Mutating an antibody Fv against a DUF5710 domain-containing protein

The target was an archaeal DUF5710 domain-containing protein, with the sequence: MTLNYKKSENIFVLKCSFSEKNQAKDTGFHWNPTKKWWWTKNVESASLFSGYANDATLEYLVEELKKIQKNRGF

The starting heavy chain (HC) and light chain (LC) variable domains, each numbered sequentially, were: VH: EVQLVESGGGVVQPGRSLRLSCAASEFTIESRDLHWVRQAPGKGLEWVALIQGVLNKQYYADSVKGRFTISRDNSKNTLYLQMNSLRAEDTAVYYCARIIRGSFPEYYAKAVWGQGTTVTVSS VL: EIVMTQSPAFMSATPGDKVNISCKASQDINRHLNWYQQKPGEAAIFIIQEASNLVPGISPRFSGSGYGTDFTLTINNIESEDAAYYFCLQVNNNLFTFGGGTKVEIK

Folding the sequences together gives this model.
Amino acid sequence: MTLNYKKSENIFVLKCSFSEKNQAKDTGFHWNPTKKWWWTKNVESASLFSGYANDATLEYLVEELKKIQKNRGF
Amino acid sequence: EVQLVESGGGVVQPGRSLRLSCAASEFTIESRDLHWVRQAPGKGLEWVALIQGVLNKQYYADSVKGRFTISRDNSKNTLYLQMNSLRAEDTAVYYCARIIRGSFPEYYAKAVWGQGTTVTVSS
Amino acid sequence: EIVMTQSPAFMSATPGDKVNISCKASQDINRHLNWYQQKPGEAAIFIIQEASNLVPGISPRFSGSGYGTDFTLTINNIESEDAAYYFCLQVNNNLFTFGGGTKVEIK
């Protein structure tokens, strides 16, 4: 399982096996049948898989979560 | 080089508390999965706790749940294990560890363990 | 809880031997299994990622195989420096579990 942020499309892509599909589906990822990947724009959903992220994706998640938390915690 | 250095071990009586620290260098602990693992004398490895990802979700082995608390201070780049209600069976060397799950070969060398700190719970 | 059963608990090998260490999961963990080497008095060293991926810098004499519930660590052409404890770790979920370990001695 890997989590990658695709900057060109502004989405998070979760690559997983067919046996892992329910982990993606139950957390709000959407199946793209053409690209054959699970995707979301939701930062909080993607953050549940931050343990599978590369450093670039992880840095982006951290920055976006800080913005969300700052907007909520005034 | 990436390093994890544990401290705070010692000899304590049953029912007492200890707080272990793990100082990280050459990487930032914020948002990264960090673990405590222990090894009793002459025994195998036992996973203890995880602080997971950007949301700081906490997971515990059944043997320590309700007694131990994993936490981190990002400003000090330090992981903690608060151990309450200590028992003789908690006697072990405690390691902090970075365990990598993604298929990113550039991170495999960053999957380091500390040298450990010894906790002895004895009356 | 996912129980990891590792066998044998102990083995003795001669230099040049091929050694196999088994790790069996109580439920399907896909390929989400790591292998570690631990020498006495030292922290564990990461050797195999996701059942079969050799960690950079680890000798190619080490290999891993398996999927689902049955996994094997193989040490080809074993050398005296390979004397250690070997542990599997399931990483399929957030409640990690180690195998009981295998002590390998070289004669």

All complexes described here were modeled, and the binding outcomes are predictions from those models, not measurements.

1. HC Y107H, in CDR-H3, scored about level with the reference, meaning the best design so far, here the starting Fv. The tyrosine had rested against target N54 and D55 and hydrogen-bonded to the D55 backbone. Histidine lost the packing but still formed a hydrogen bond to D55, while HC E106 came close to that like-charged residue. The tyrosine's packing appeared dispensable, and the reference was unchanged.

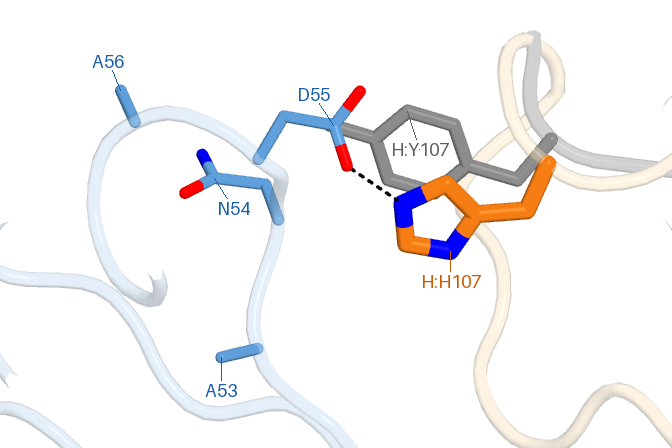
HC Y107H beside target N54 and D55, with the old side chain in gray, the new one in orange and target residues in blue. The close-ups each come from a single predicted structure, whose polar contacts are dashed; the text goes by what most predictions agree on, which may be fewer bonds.

2. HC L55P and HC Y107F together were expected to hurt binding and were dropped. In CDR-H2, L55 had covered target S47, L48 and L65, while Y107 lay against target N54 and D55. The variant could not be placed reliably on the target, so its contacts are unknown. Proline restricts the backbone and phenylalanine lacks tyrosine's hydroxyl, but neither mutation can be blamed individually.

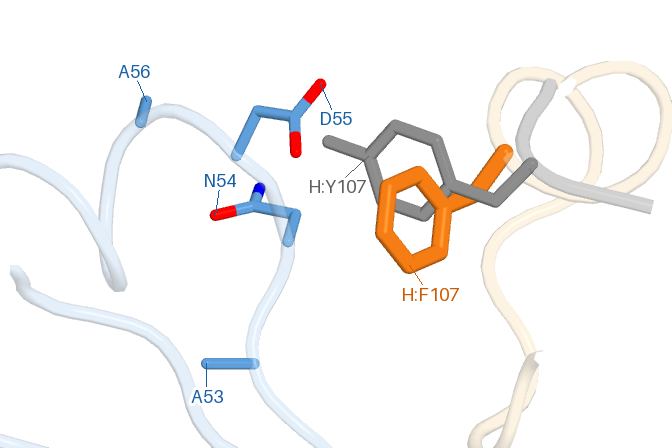
HC Y107F with target A53, N54, D55 and A56.

3. With HC F104V, in CDR-H3, predicted binding hardly moved. Phenylalanine had spanned target T2, A53 and N54, whereas the smaller valine reached only N54. Giving up that coverage at no apparent cost suggested that the ring contributed little overall. The starting Fv remained the reference.

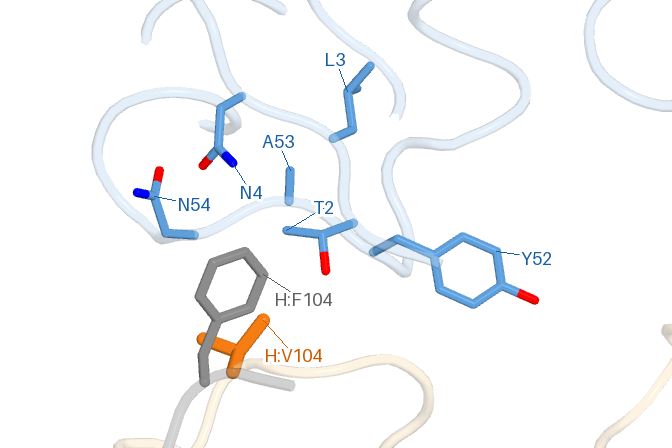
HC F104V near target T2, A53 and N54.

4. HC S103P, one position earlier in the loop, was expected neither to help nor to hurt. Serine had only grazed M1 and T2 at the target's N-terminus. Proline settled against T2, while LC N30 lost its hydrogen bond to target S19. With the serine so loosely engaged, there was probably little to lose at this position. The mutation was not kept.

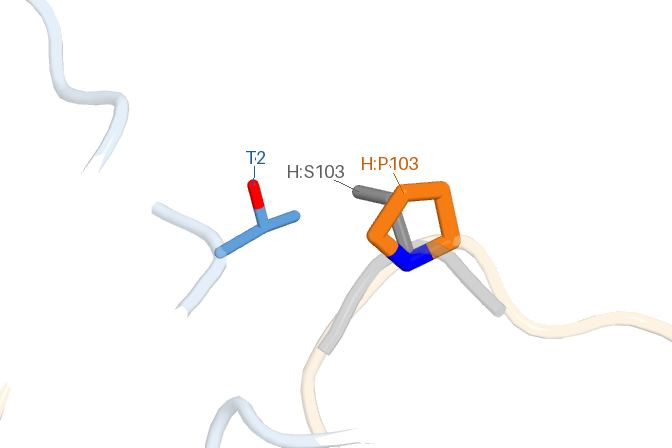
HC S103P next to target T2.

5. The pair HC R32K and HC G102S scored far above the reference. In CDR-H1, R32 had formed a salt bridge with target D55 and leaned on L58, and lysine only brushed both. In CDR-H3, G102 had made little contact, but serine lay against target Y52 and hydrogen-bonded to its backbone. HC S103 gained a backbone-to-backbone hydrogen bond with target M1. HC V54 left target S47, L65 and its hydrogen bond with S50 for the hydrophobic L58 and L61. Better anchoring of CDR-H3 and the reseated valine may have outweighed the lost salt bridge, although the credit cannot be divided between the mutations. Both were carried into the new reference.

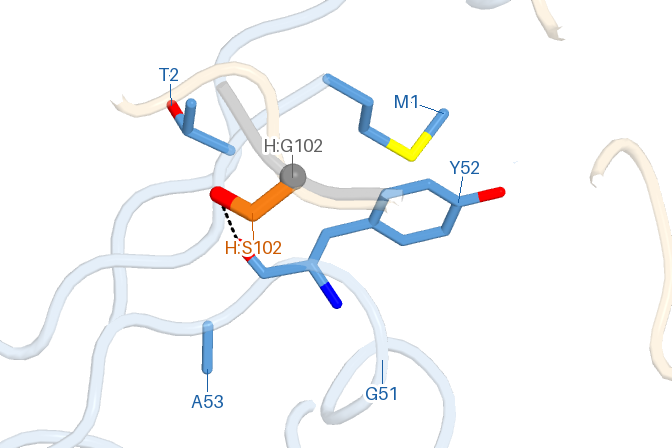
HC G102S among target M1, G51, Y52 and A53.

6. HC S103W was expected to hurt binding severely. The serine now made two kinds of hydrogen bond to the backbone of target M1, and tryptophan replaced them with packing against M1 and T2. HC R101 lost its hydrogen bond to target Y52, and HC V54 slipped from target L58 back toward S47 and L65. The large ring probably disturbed a close polar fit that had been absent when proline was tolerated here. Serine stayed.

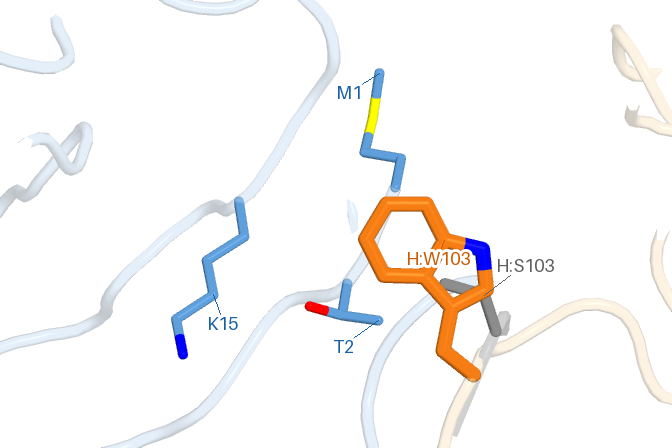
HC S103W with target M1, T2 and K15.

7. HC Y107P scored much the same as the reference and was not adopted. Proline made no lasting contact with the target, giving up the tyrosine's packing and hydrogen bond around N54 and D55. HC K110 also lost its salt bridge to target D55 and HC V54 its contact with target L58, while HC R101 gained contact with target G51. The contacts do not explain why these losses cost so little, but the tyrosine again appeared unnecessary.

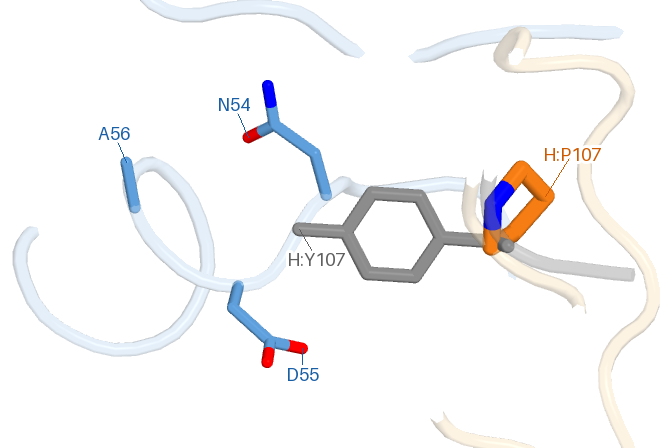
HC Y107P beside target N54, D55 and A56.

8. HC S103H scored far below the reference. Histidine touched target M1 and kept a hydrogen bond to its backbone, but the serine's backbone-to-backbone bond disappeared. HC V54 also moved off target L58 and V62 toward S47. As with tryptophan, a ring seemed to prevent the close approach that serine allowed, even when it could hydrogen-bond. The variant was set aside.

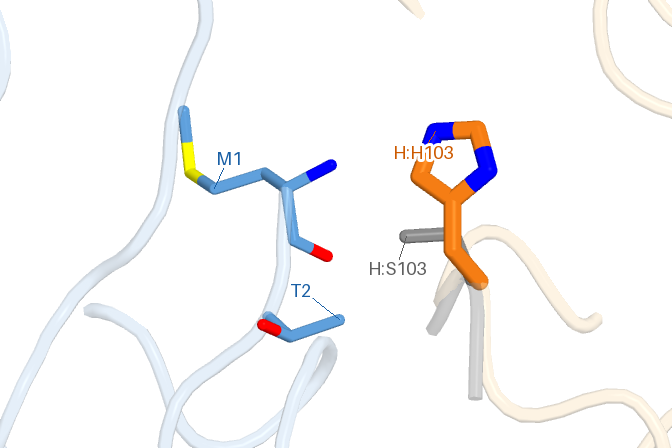
HC S103H next to target M1 and T2.

9. Combining HC K32Y with HC K110E was expected to hurt greatly, and neither was kept. K32 had sat at the fringe of target D55 and L58, while K110, in CDR-H3, formed a salt bridge with D55. No dependable binding arrangement emerged for this variant. Removing two positive charges near an aspartate and adding a negative one plausibly caused repulsion, but the tyrosine's bulk may also have mattered.

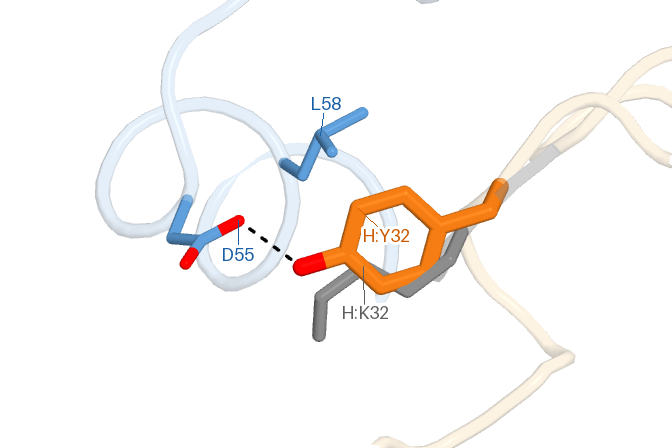
HC K32Y near target D55 and L58.

10. HC F104Y scored below the reference, so phenylalanine was retained. Tyrosine preserved the contacts with target T2, A53 and N54, and exchanged packing against L3 for a hydrogen bond to its backbone. Farther away, HC V54 left target L58 and V62 for S47. The extra hydrogen bond may have come at the price of a poorer fit elsewhere.

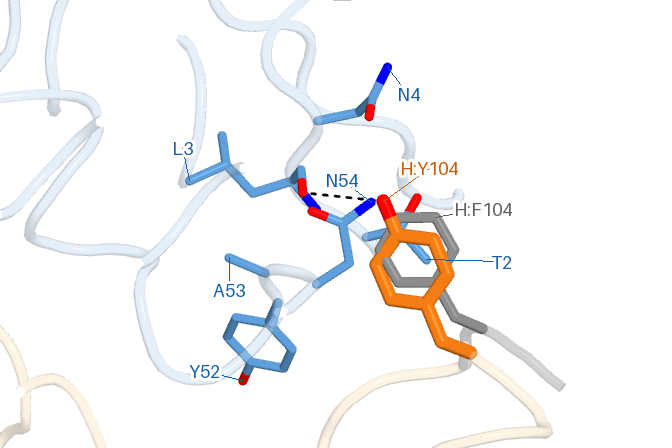
HC F104Y among target T2, L3, A53 and N54.

11. For LC V91E, in CDR-L3, predicted binding fell far below the reference. Valine and glutamate alike had only marginal contact with target Y52, so direct contacts do not account for the drop. HC V54 again traded target L58 for S47. A charge near the junction of the two antibody chains might have unsettled the loops, though that is conjecture. Valine was kept.

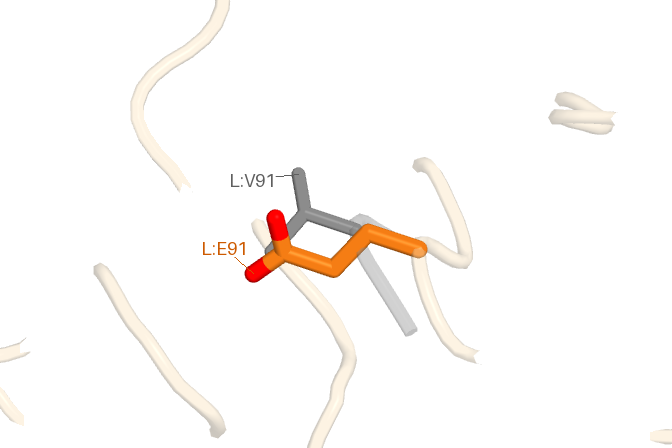
LC V91E, with no target residue close enough to be drawn.

12. Shortening a CDR-H2 side chain with HC L55A was expected to hurt substantially. Alanine still met target S47 and L48, as leucine had, but offered much less hydrophobic surface. HC V54 lost target L58 and V62, and HC R98 lost its salt bridge with target D55. Leucine's bulk probably helped hold the binder in position on the target helices, and it stayed in the reference.

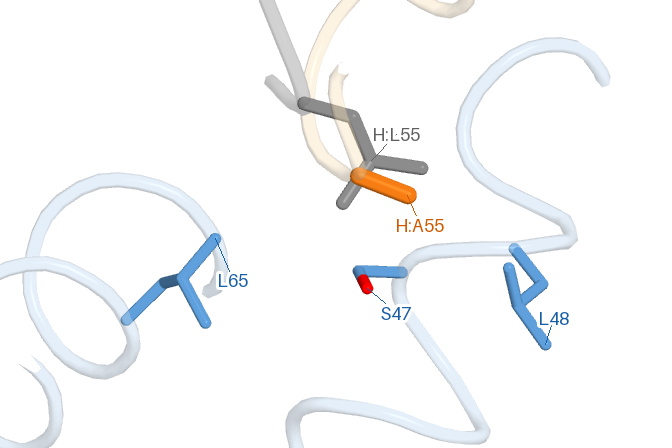
HC L55A with target S47, L48 and L65.

13. HC F104N was expected to help binding. Phenylalanine had covered target T2, L3, A53 and N54, whereas asparagine merely skimmed T2. The gains lay elsewhere: HC R101 formed a backbone-to-backbone hydrogen bond with target G51, HC S102 hydrogen-bonded to target T2, and HC S31 reached target V62. A small polar residue may have let the loop settle better. Since valine had been neutral in the starting Fv and tyrosine unfavorable later, polarity may have mattered along with size. This variant became the reference.

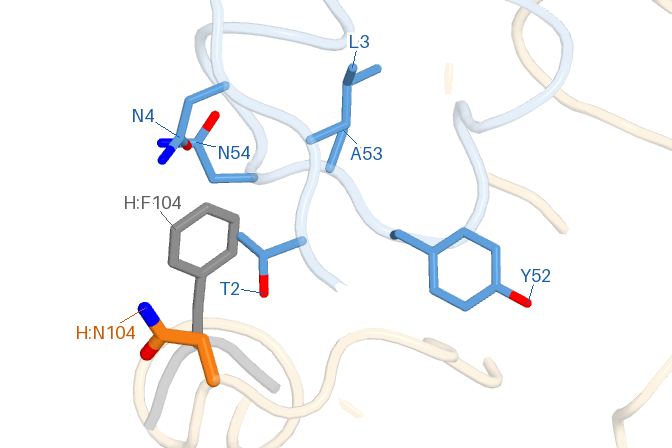
HC F104N near target T2, L3, A53 and N54.

14. HC Y107D scored above the reference. By now the tyrosine lay across target T2, A53 and N54 and hydrogen-bonded to N4 and N54. Aspartate kept only a contact with N54, and HC S102 lost its hydrogen bond to target T2, so the contacts do not explain the gain. A short polar side chain may have suited this spot, but histidine and proline had made no difference in earlier backgrounds, so removing the tyrosine was probably not the whole reason. D107 joined the reference.

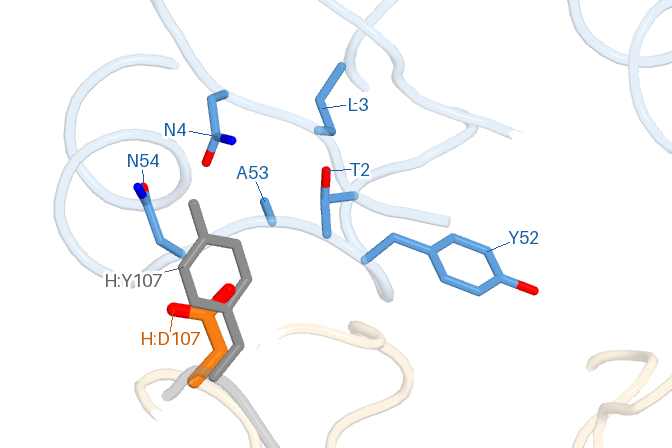
HC Y107D among target T2, N4, A53 and N54.

15. Together, HC K32M and HC S102L scored far below the reference. Methionine lost even the lysine's light contact with target D55, L58 and E59. Leucine extended the serine's contact with target Y52 to A53, but HC R101 lost its backbone hydrogen bond with target G51. The salt bridge from HC R98 to target D55 and the contact of HC V54 with target L58 also disappeared. Crowding in CDR-H3, the loss of a positive charge near acidic residues, or both could have been responsible. Both mutations were discarded.

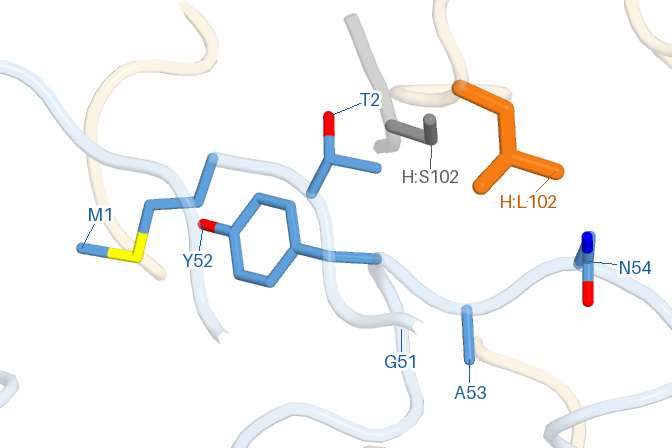
HC S102L with target G51, Y52 and A53.

16. In CDR-H2, HC G53E was expected to hurt and was not carried forward. Like glycine, the glutamate hardly engaged target V62. However, neighboring HC V54 shifted from target L58 and V62 to S47, and HC R101 lost its backbone bond with target G51. Glycine's flexibility, or its lack of a charged side chain beside this hydrophobic patch, may have helped V54 stay in place.

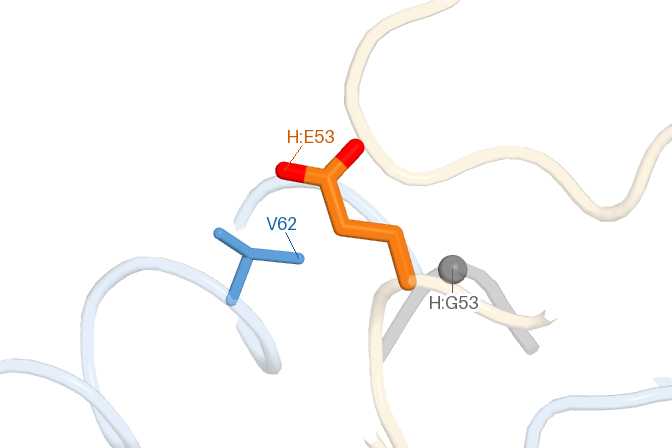
HC G53E next to target V62.

17. LC N30D, in CDR-L1, scored on a par with the reference. Aspartate preserved the asparagine's hydrogen bond to target S19 and added contact with E20, but this brought two negative charges together. The added contact and the repulsion may have canceled out, or both may have been minor. Asparagine was retained.

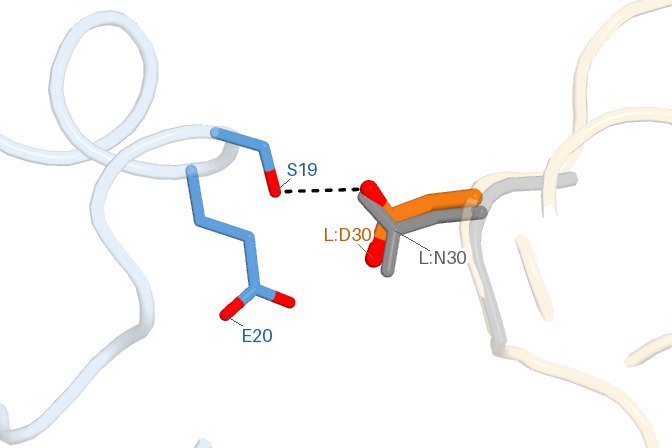
LC N30D beside target S19 and E20.

The best design was variant 14, carrying HC R32K, G102S, F104N and Y107D with an unchanged LC. Its interface was modeled with confidence, and its predicted binding scored far above that of the starting Fv.

Its sequences were: VH: EVQLVESGGGVVQPGRSLRLSCAASEFTIESKDLHWVRQAPGKGLEWVALIQGVLNKQYYADSVKGRFTISRDNSKNTLYLQMNSLRAEDTAVYYCARIIRSSNPEDYAKAVWGQGTTVTVSS VL: EIVMTQSPAFMSATPGDKVNISCKASQDINRHLNWYQQKPGEAAIFIIQEASNLVPGISPRFSGSGYGTDFTLTINNIESEDAAYYFCLQVNNNLFTFGGGTKVEIK

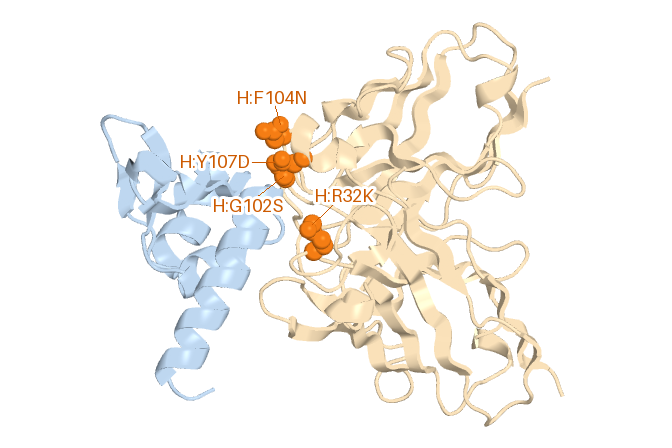
The whole final complex, with the target in pale blue, the binder in pale orange and the side chains that differ from the start as orange spheres.

Against this target, the predictions favored hydrophobic side chains on the helices, with HC V54 against target L58, L61 and V62, and a full-sized leucine at HC 55 against target S47 and L48. Most unfavorable variants moved V54 off L58, although one neutral variant did too. In CDR-H3, they favored a close polar fit: HC R101 hydrogen-bonded to target G51 and Y52, a serine at HC 102 (gained together with K32) against target Y52, and HC S103 bonded to the backbone of target M1. Short polar residues at HC 104 and 107 were preferred to the original aromatics, despite touching less of the target.

The favored design also matched charges, with HC R98 and K110 at target D55 and HC E30 at target K66, while LC N30, H32 and Y67 hydrogen-bonded to target S19 and E20. The predictions argued against aromatic rings at HC 103, tyrosine at HC 104, alanine at HC 55, and glutamate at HC 53 or LC 91. On the weaker evidence of paired mutations, they also discouraged removing positive charge near target D55.